# A minibinder against a 4Fe-4S ferredoxin-type domain-containing protein

Target sequence: MRKLYFIPERCNGCLACEQVCRQKQSKTQSLFNSKAETPLAKPQIRVSGADGRYSVSVCQNCVHAACVEACMAGALSYSEAGHVSHDAKQCVSCYMCVMVCPFAAIAPQLTTGKAGKCQLCLDEEQPPCMIACSRKALFFGTAAEYEKEIEGDRLCIM

Starting binder: SPYERIERVLERLQKNMSLKKLKRLLKLAERRLKERPDDEMYRYNYEMIKFFYEYFKKYGIKYQQ

A model of the two together, with the target as the first chain:
Amino acid sequence: MRKLYFIPERCNGCLACEQVCRQKQSKTQSLFNSKAETPLAKPQIRVSGADGRYSVSVCQNCVHAACVEACMAGALSYSEAGHVSHDAKQCVSCYMCVMVCPFAAIAPQLTTGKAGKCQLCLDEEQPPCMIACSRKALFFGTAAEYEKEIEGDRLCIM
Amino acid sequence: SPYERIERVLERLQKNMSLKKLKRLLKLAERRLKERPDDEMYRYNYEMIKFFYEYFKKYGIKYQQ
Repeated sequence: MRKLYFIPERCNGCLACEQVCRQKQSKTQSLFNSKAETPLAKPQIRVSGADGRYSVSVCQNCVHAACVEACMAGALSYSEAGHVSHDAKQCVSCYMCVMVCPFAAIAPQLTTGKAGKCQLCLDEEQPPCMIACSRKALFFGTAAEYEKEIEGDRLCIM
Repeated sequence: SPYERIERVLERLQKNMSLKKLKRLLKLAERRLKERPDDEMYRYNYEMIKFFYEYFKKYGIKYQQ
């Protein structure tokens, strides 16, 4: 199963990942026009932190997802690949999933009036947020591919 | 359309819910609202779950039988 991994040591807080995610979530999907939309689209990956210590709020695709258990409409479910899937057509906007996510990865998406979360852009060759990150702090791949990606970072001792 | 008809919502919920699950979610919503009593989203969530719990408690869930 491919997942989105975050490598905090590489992140510089530039927010490029948020900007391209917001652009993709917007109605116009235009760099300039998406910033003028009312309401403004919410990115499904969100960076927090300061002074070289950054984290992200993004869906972890939990094996026993609290959000799936909390969803009364069947809008949140497991895909065949094991990812947590959200079907906006089924969503009734009760937002219980927002309140139960331990990672703050689900939020109201005001452009749809539904819950929103990162769904890995699986219809793309690569996630736009990963492509936009000049520091390579976001990695999309299998656990084995991720371990290979960070091998050099682990070999750096003091 | 900005509003979904209640009949479609009820049909979807009947396919995916049990009274036991709705009661569990209602208890959780009550607890969350107590933690943030002035939060509009928590209140909305509580009122919505309570409405569906009371509705299905009174009229039954067709697809759980």

All structures and outcomes here are computed rather than measured, so real binding may differ.

## The N-terminus and the surroundings of target M72

The first step is S1→G, at a binder residue with no steady target contact. This mutation is likely beneficial for predicted binding, and it is carried forward. Glycine makes no steady contact either, so the contacts do not explain the gain.

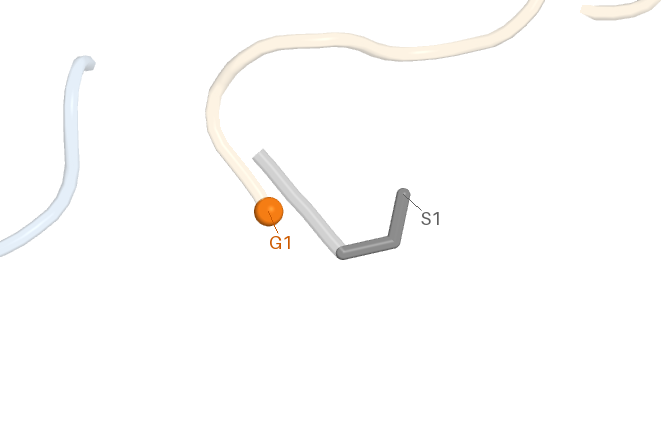
S1→G, with the old binder laid onto the new pose, the old residue gray and the new orange; target residues, blue in close-ups, are too distant to appear. Dashes in these pictures mark polar contacts in a single prediction; the text counts only contacts that most of the models share.

Next, M17→F changes a binder loop residue that rests against target M72. The variant is predicted to bind worse than the best design so far and is dropped. It has no reliable placement on the target; perhaps a rigid ring fits less easily here than flexible methionine.

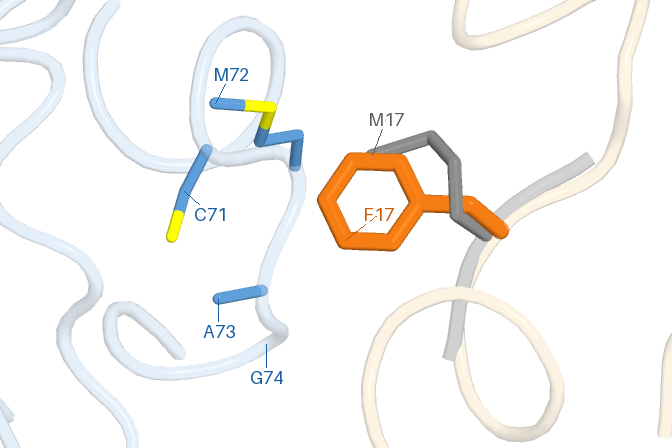
M17→F laid onto the earlier pose, beside target C71, M72, A73 and G74.

I49→M alters a residue in the binder's third helix that also touches target M72. Were the binder to take it on, predicted binding would be about the same, so isoleucine stays. Methionine reaches target M72, C94 and M96, while binder L25 trades target M72 for M96. Either hydrophobic side chain seems to serve.

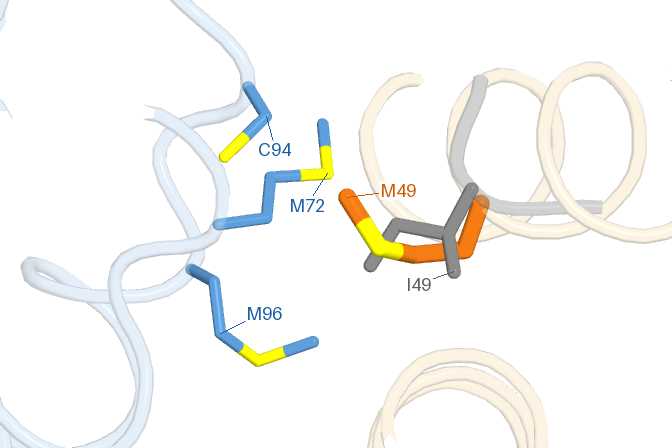
I49→M beside target M72, C94 and M96.

E4→Y/L13→E/K21→Q/F52→L changes several contacts together. Binder E4 grazes target K114, L13 lies against target M72 and A73, K21 hydrogen-bonds to the backbone of target C71, and F52 touches target M72. The combination seems to hurt predicted binding badly and is discarded. No dependable complex emerges. Burying glutamate's charge at position 13 is a plausible cause, but this step cannot separate the mutations.

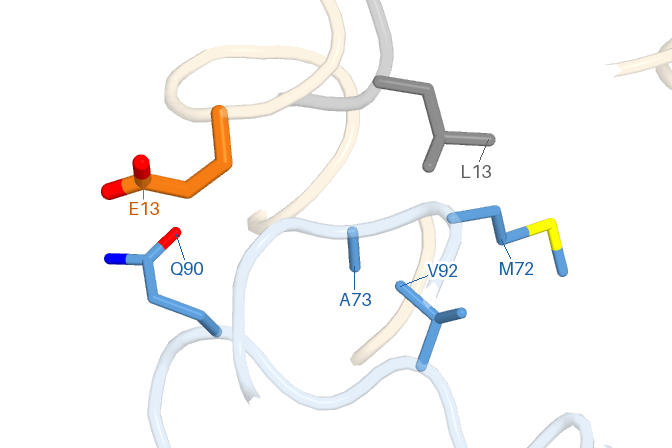
L13→E laid onto the earlier pose, beside target M72, A73, Q90 and V92.

## The patch around target M96 and M99

N45→L replaces a third-helix asparagine that hydrogen-bonds to the backbone of target C94 and sits against target M96 and M99. When it is modeled, the complex is strongly destabilized, so N45 stays. The binder's position becomes uncertain. Leucine is similar in size, but its side chain cannot hydrogen-bond, which may leave a buried target backbone group without a partner.

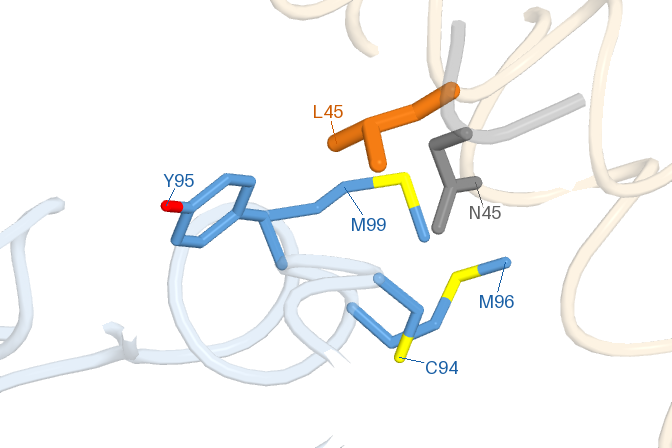
N45→L beside target C94, Y95, M96 and M99.

In the binder's second helix, L28→T changes a residue that leans on target M96. It is likely detrimental to predicted binding and is set aside. With no trustworthy pose, the reason is an inference: threonine is shorter, more polar and less favorable in a helix than leucine.

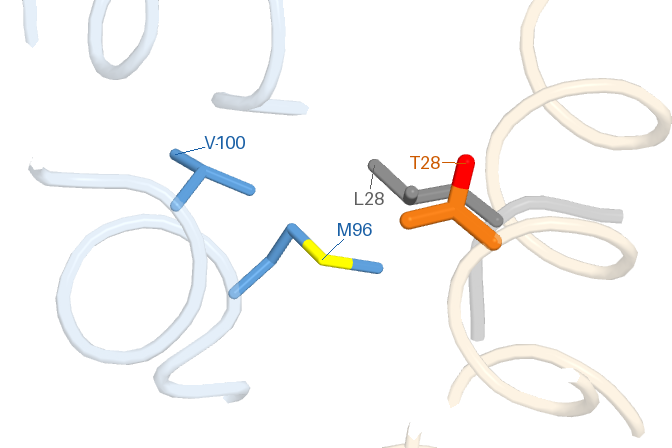
L28→T beside target M96 and V100.

L28→Q replaces the same leucine next to target M96. This variant is expected to bind much worse, and leucine remains. Again the binder finds no convincing position. Glutamine has the reach that threonine lacks and suits helices, so polarity looks like the problem they share.

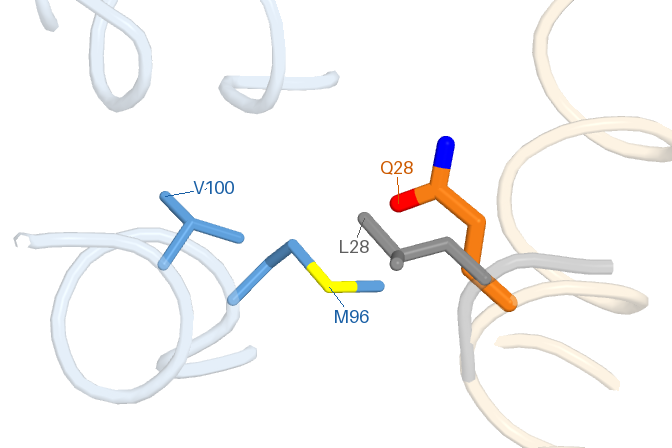
L28→Q beside target M96 and V100.

Y42→K exchanges a third-helix ring lying against target M99 for lysine. Were the binder to adopt it, the expected result would be a large loss of binding, so Y42 is retained. The complex is not clearly defined. A narrow, charged side chain probably covers methionine poorly compared with an aromatic face.

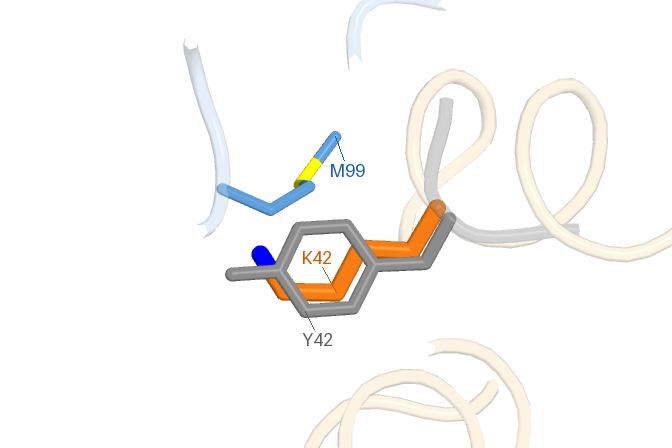
Y42→K beside target M99.

I49→E returns to the binder isoleucine that touches target M72. It appears to damage predicted binding severely and is rejected. No bound arrangement is reliable. Since methionine is tolerated here, the likely cost is stripping water from a carboxylate among nonpolar neighbors.

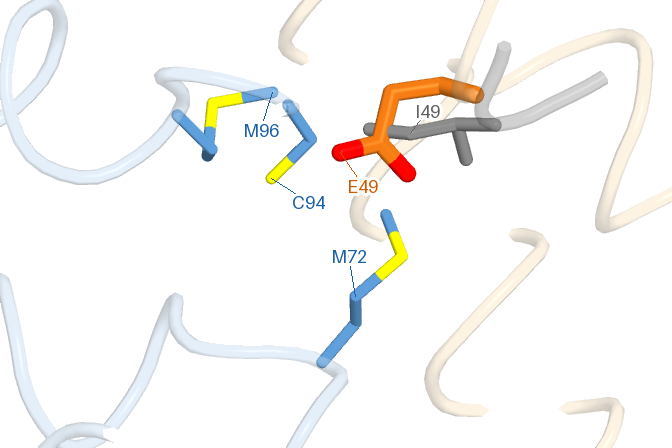
I49→E beside target M72, C94 and M96.

M41→L changes a third-helix residue touching target Y95, V98 and P108. In the model, the complex is greatly stabilized, and this becomes the best design so far. Leucine keeps target Y95 and P108 and exchanges V98 for M99. Binder L25 and A29 gain contact with target M96, and binder I49 with target C94. Meanwhile, binder L28, Y44 and M48 ease away from target M96, C94 and V92, respectively. The less flexible leucine may let the helices seat better across the whole patch.

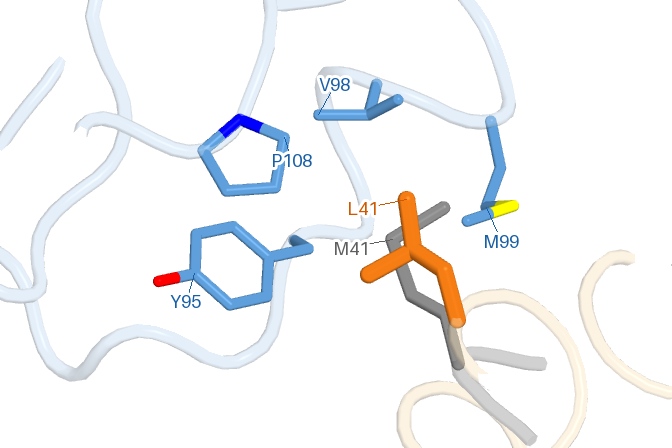
M41→L beside target Y95, V98, M99 and P108.

## The hydrophobic center and its polar rim

In E7→Q/K27→R/L28→I/I49→M, binder E7 and K27 start without steady target contacts. Binder L28 now only brushes target M96 and V100, while I49 meets target M72, C94 and M96. The set is likely beneficial for predicted binding, and all four mutations are kept. Binder Q7 and R27 still lack steady contacts, I28 presses on target M96, and M49 touches target M72 and M96. Binder N16 loses target A73, and K21 loses its hydrogen bond to target C71. Renewed packing at position 28 may contribute, but no single mutation can be credited.

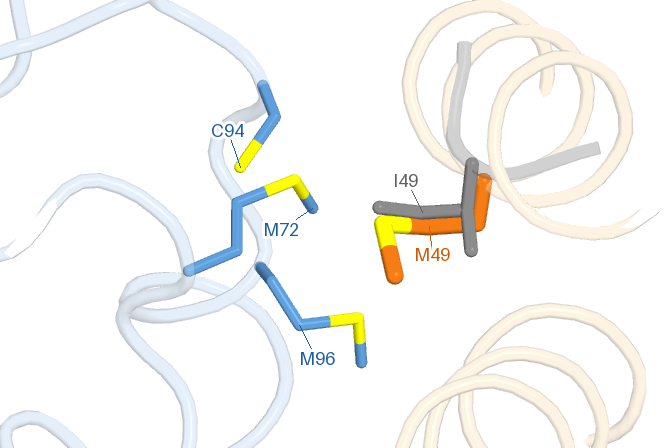
I49→M beside target M72, C94 and M96.

The next step is R12→L/M17→W/K21→N/N45→Y. Binder R12 hydrogen-bonds to target A73 and Q90, K21 to target E69, and N45 to target C94, mostly through the target's backbone; binder M17 touches target M72. This variant is predicted to bind far worse and is not kept. It cannot be placed with confidence. Lost hydrogen bonds and crowding by large rings could both contribute.

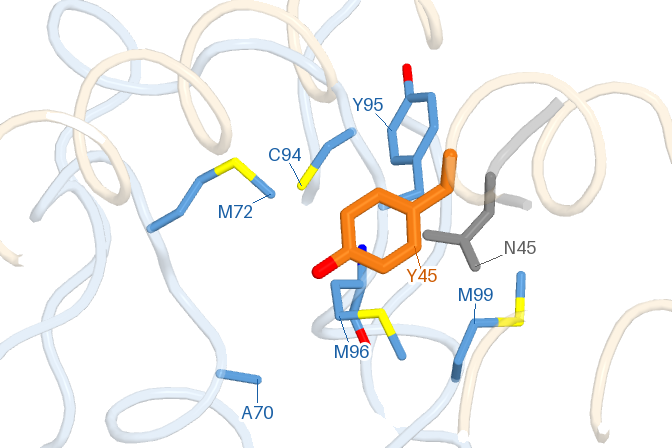
N45→Y laid onto the earlier pose, beside target A70, M72, C94, Y95, M96 and M99.

F52→L now comes alone, at the third-helix ring touching target M72. With this mutation, binding would be expected to improve, and it joins the best design so far. Leucine still touches target M72. Binder V9 now reaches that methionine too, binder Q14 forms a backbone-to-backbone hydrogen bond with it, and binder R12 bonds to the backbone of target K89. The smaller side chain may let these neighbors approach. F52→L was also in an earlier losing combination, a reminder that a group's outcome says little about each member.

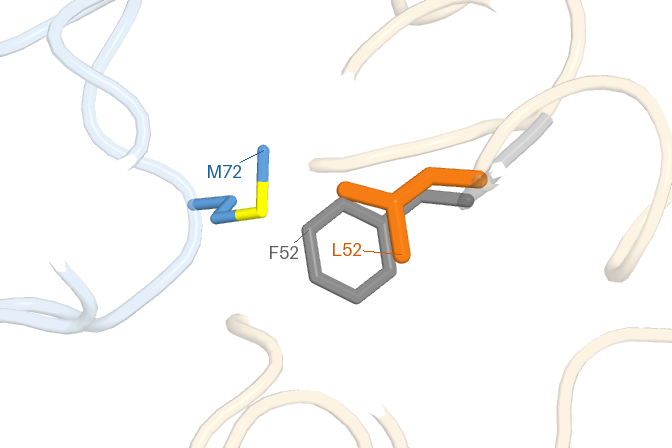
F52→L beside target M72.

Y42→M revisits the binder tyrosine against target M99. It seems to hurt predicted binding, so tyrosine stays. Methionine preserves the contact with target M99. Taken with the lysine result, this suggests that a broad ring offers something a flexible chain does not, even a hydrophobic one.

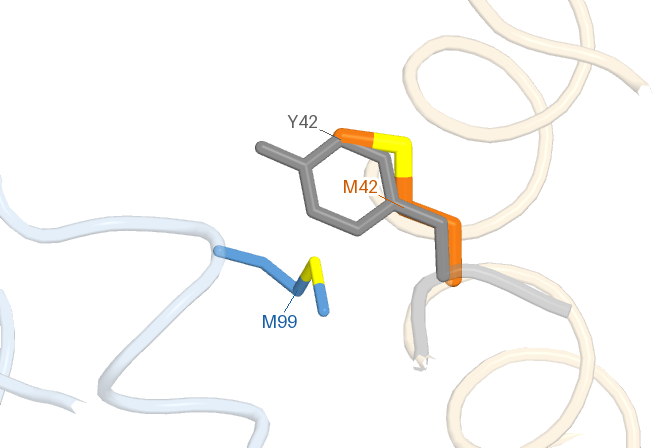
Y42→M beside target M99.

K21→H changes a second-helix lysine that lies along target E69 and hydrogen-bonds to its backbone. When modeled, the complex is heavily destabilized, and lysine is retained. Histidine makes no steady contact, and the binder shifts: its V9 leaves target M72, and its R12 loses target A73 and K89. Histidine may be too short to hold this edge in place.

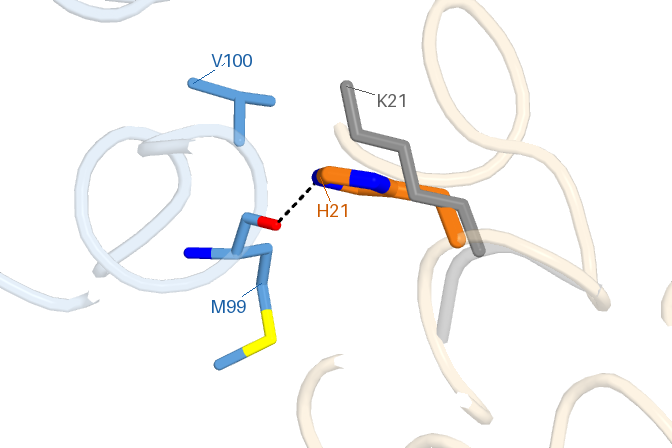
K21→H, with the old binder laid onto the new pose and target M99 and V100 drawn.

V9→T/M17→E/L22→S/Y44→M spans all three helices and a loop. Binder V9 touches target M72 and V92, M17 touches target M72, and L22 has no steady contact. Binder Y44 rests on target Y95 and hydrogen-bonds to the backbone of target S93. The set is likely very detrimental to predicted binding and is dropped. No credible pose remains. Added polarity around target M72, loss of the tyrosine's contacts or a weakened binder fold could each be responsible.

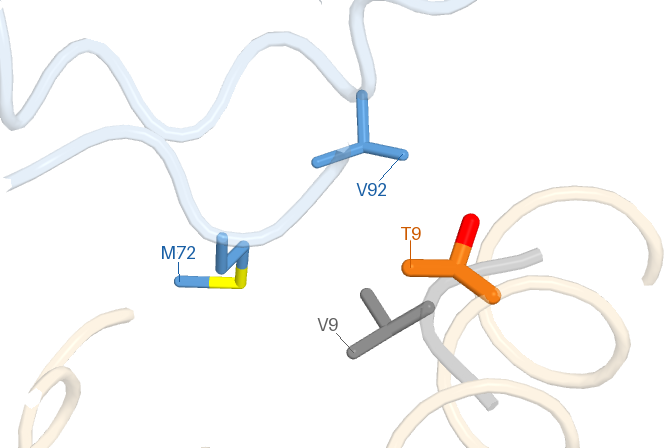
V9→T laid onto the earlier pose, beside target M72 and V92.

## The interface as a whole

The best design overall carries S1→G/E7→Q/K27→R/L28→I/M41→L/I49→M/F52→L. It is predicted to bind far better than the starting binder, with a confidently modeled interface.

Final binder: GPYERIQRVLERLQKNMSLKKLKRLLRIAERRLKERPDDELYRYNYEMMKFLYEYFKKYGIKYQQ

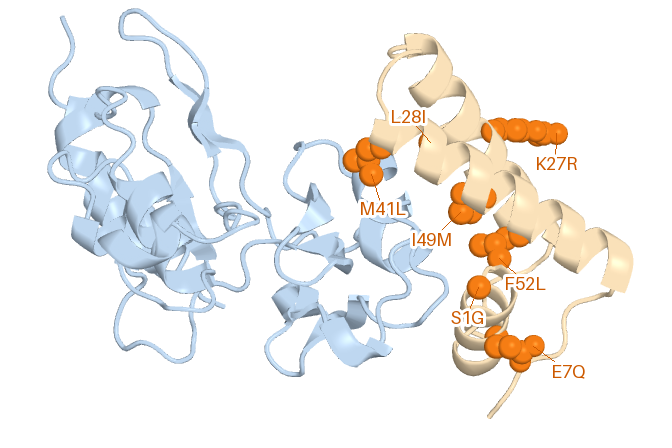
The final complex, with the target pale blue, the binder pale orange and side chains that differ from the start as orange spheres.

The predictions favor a binder that covers target M72, M96 and M99 with well-fitted hydrophobic side chains. Binder V9, L13, M17, M49 and L52 surround target M72, while binder L25, I28, A29, L41 and Y42 cover the patch around target M96 and M99. Single mutations support leucine at binder positions 41 and 52, tyrosine at 42, methionine at 17, a nonpolar residue at 28, and either isoleucine or methionine at 49.

They also favor hydrogen bonds to the target's backbone, most clearly from binder N45 to target C94 and from binder K21 to target E69. Binder R12, Q14, R32 and Y44 make further backbone bonds, and binder R24 forms a salt bridge with target E69, though none of these is tested alone. The changes to avoid are polar or charged side chains on the hydrophobic patches, bulky rings close to target M72, and replacements for binder N45 or K21 that give up their hydrogen bonds.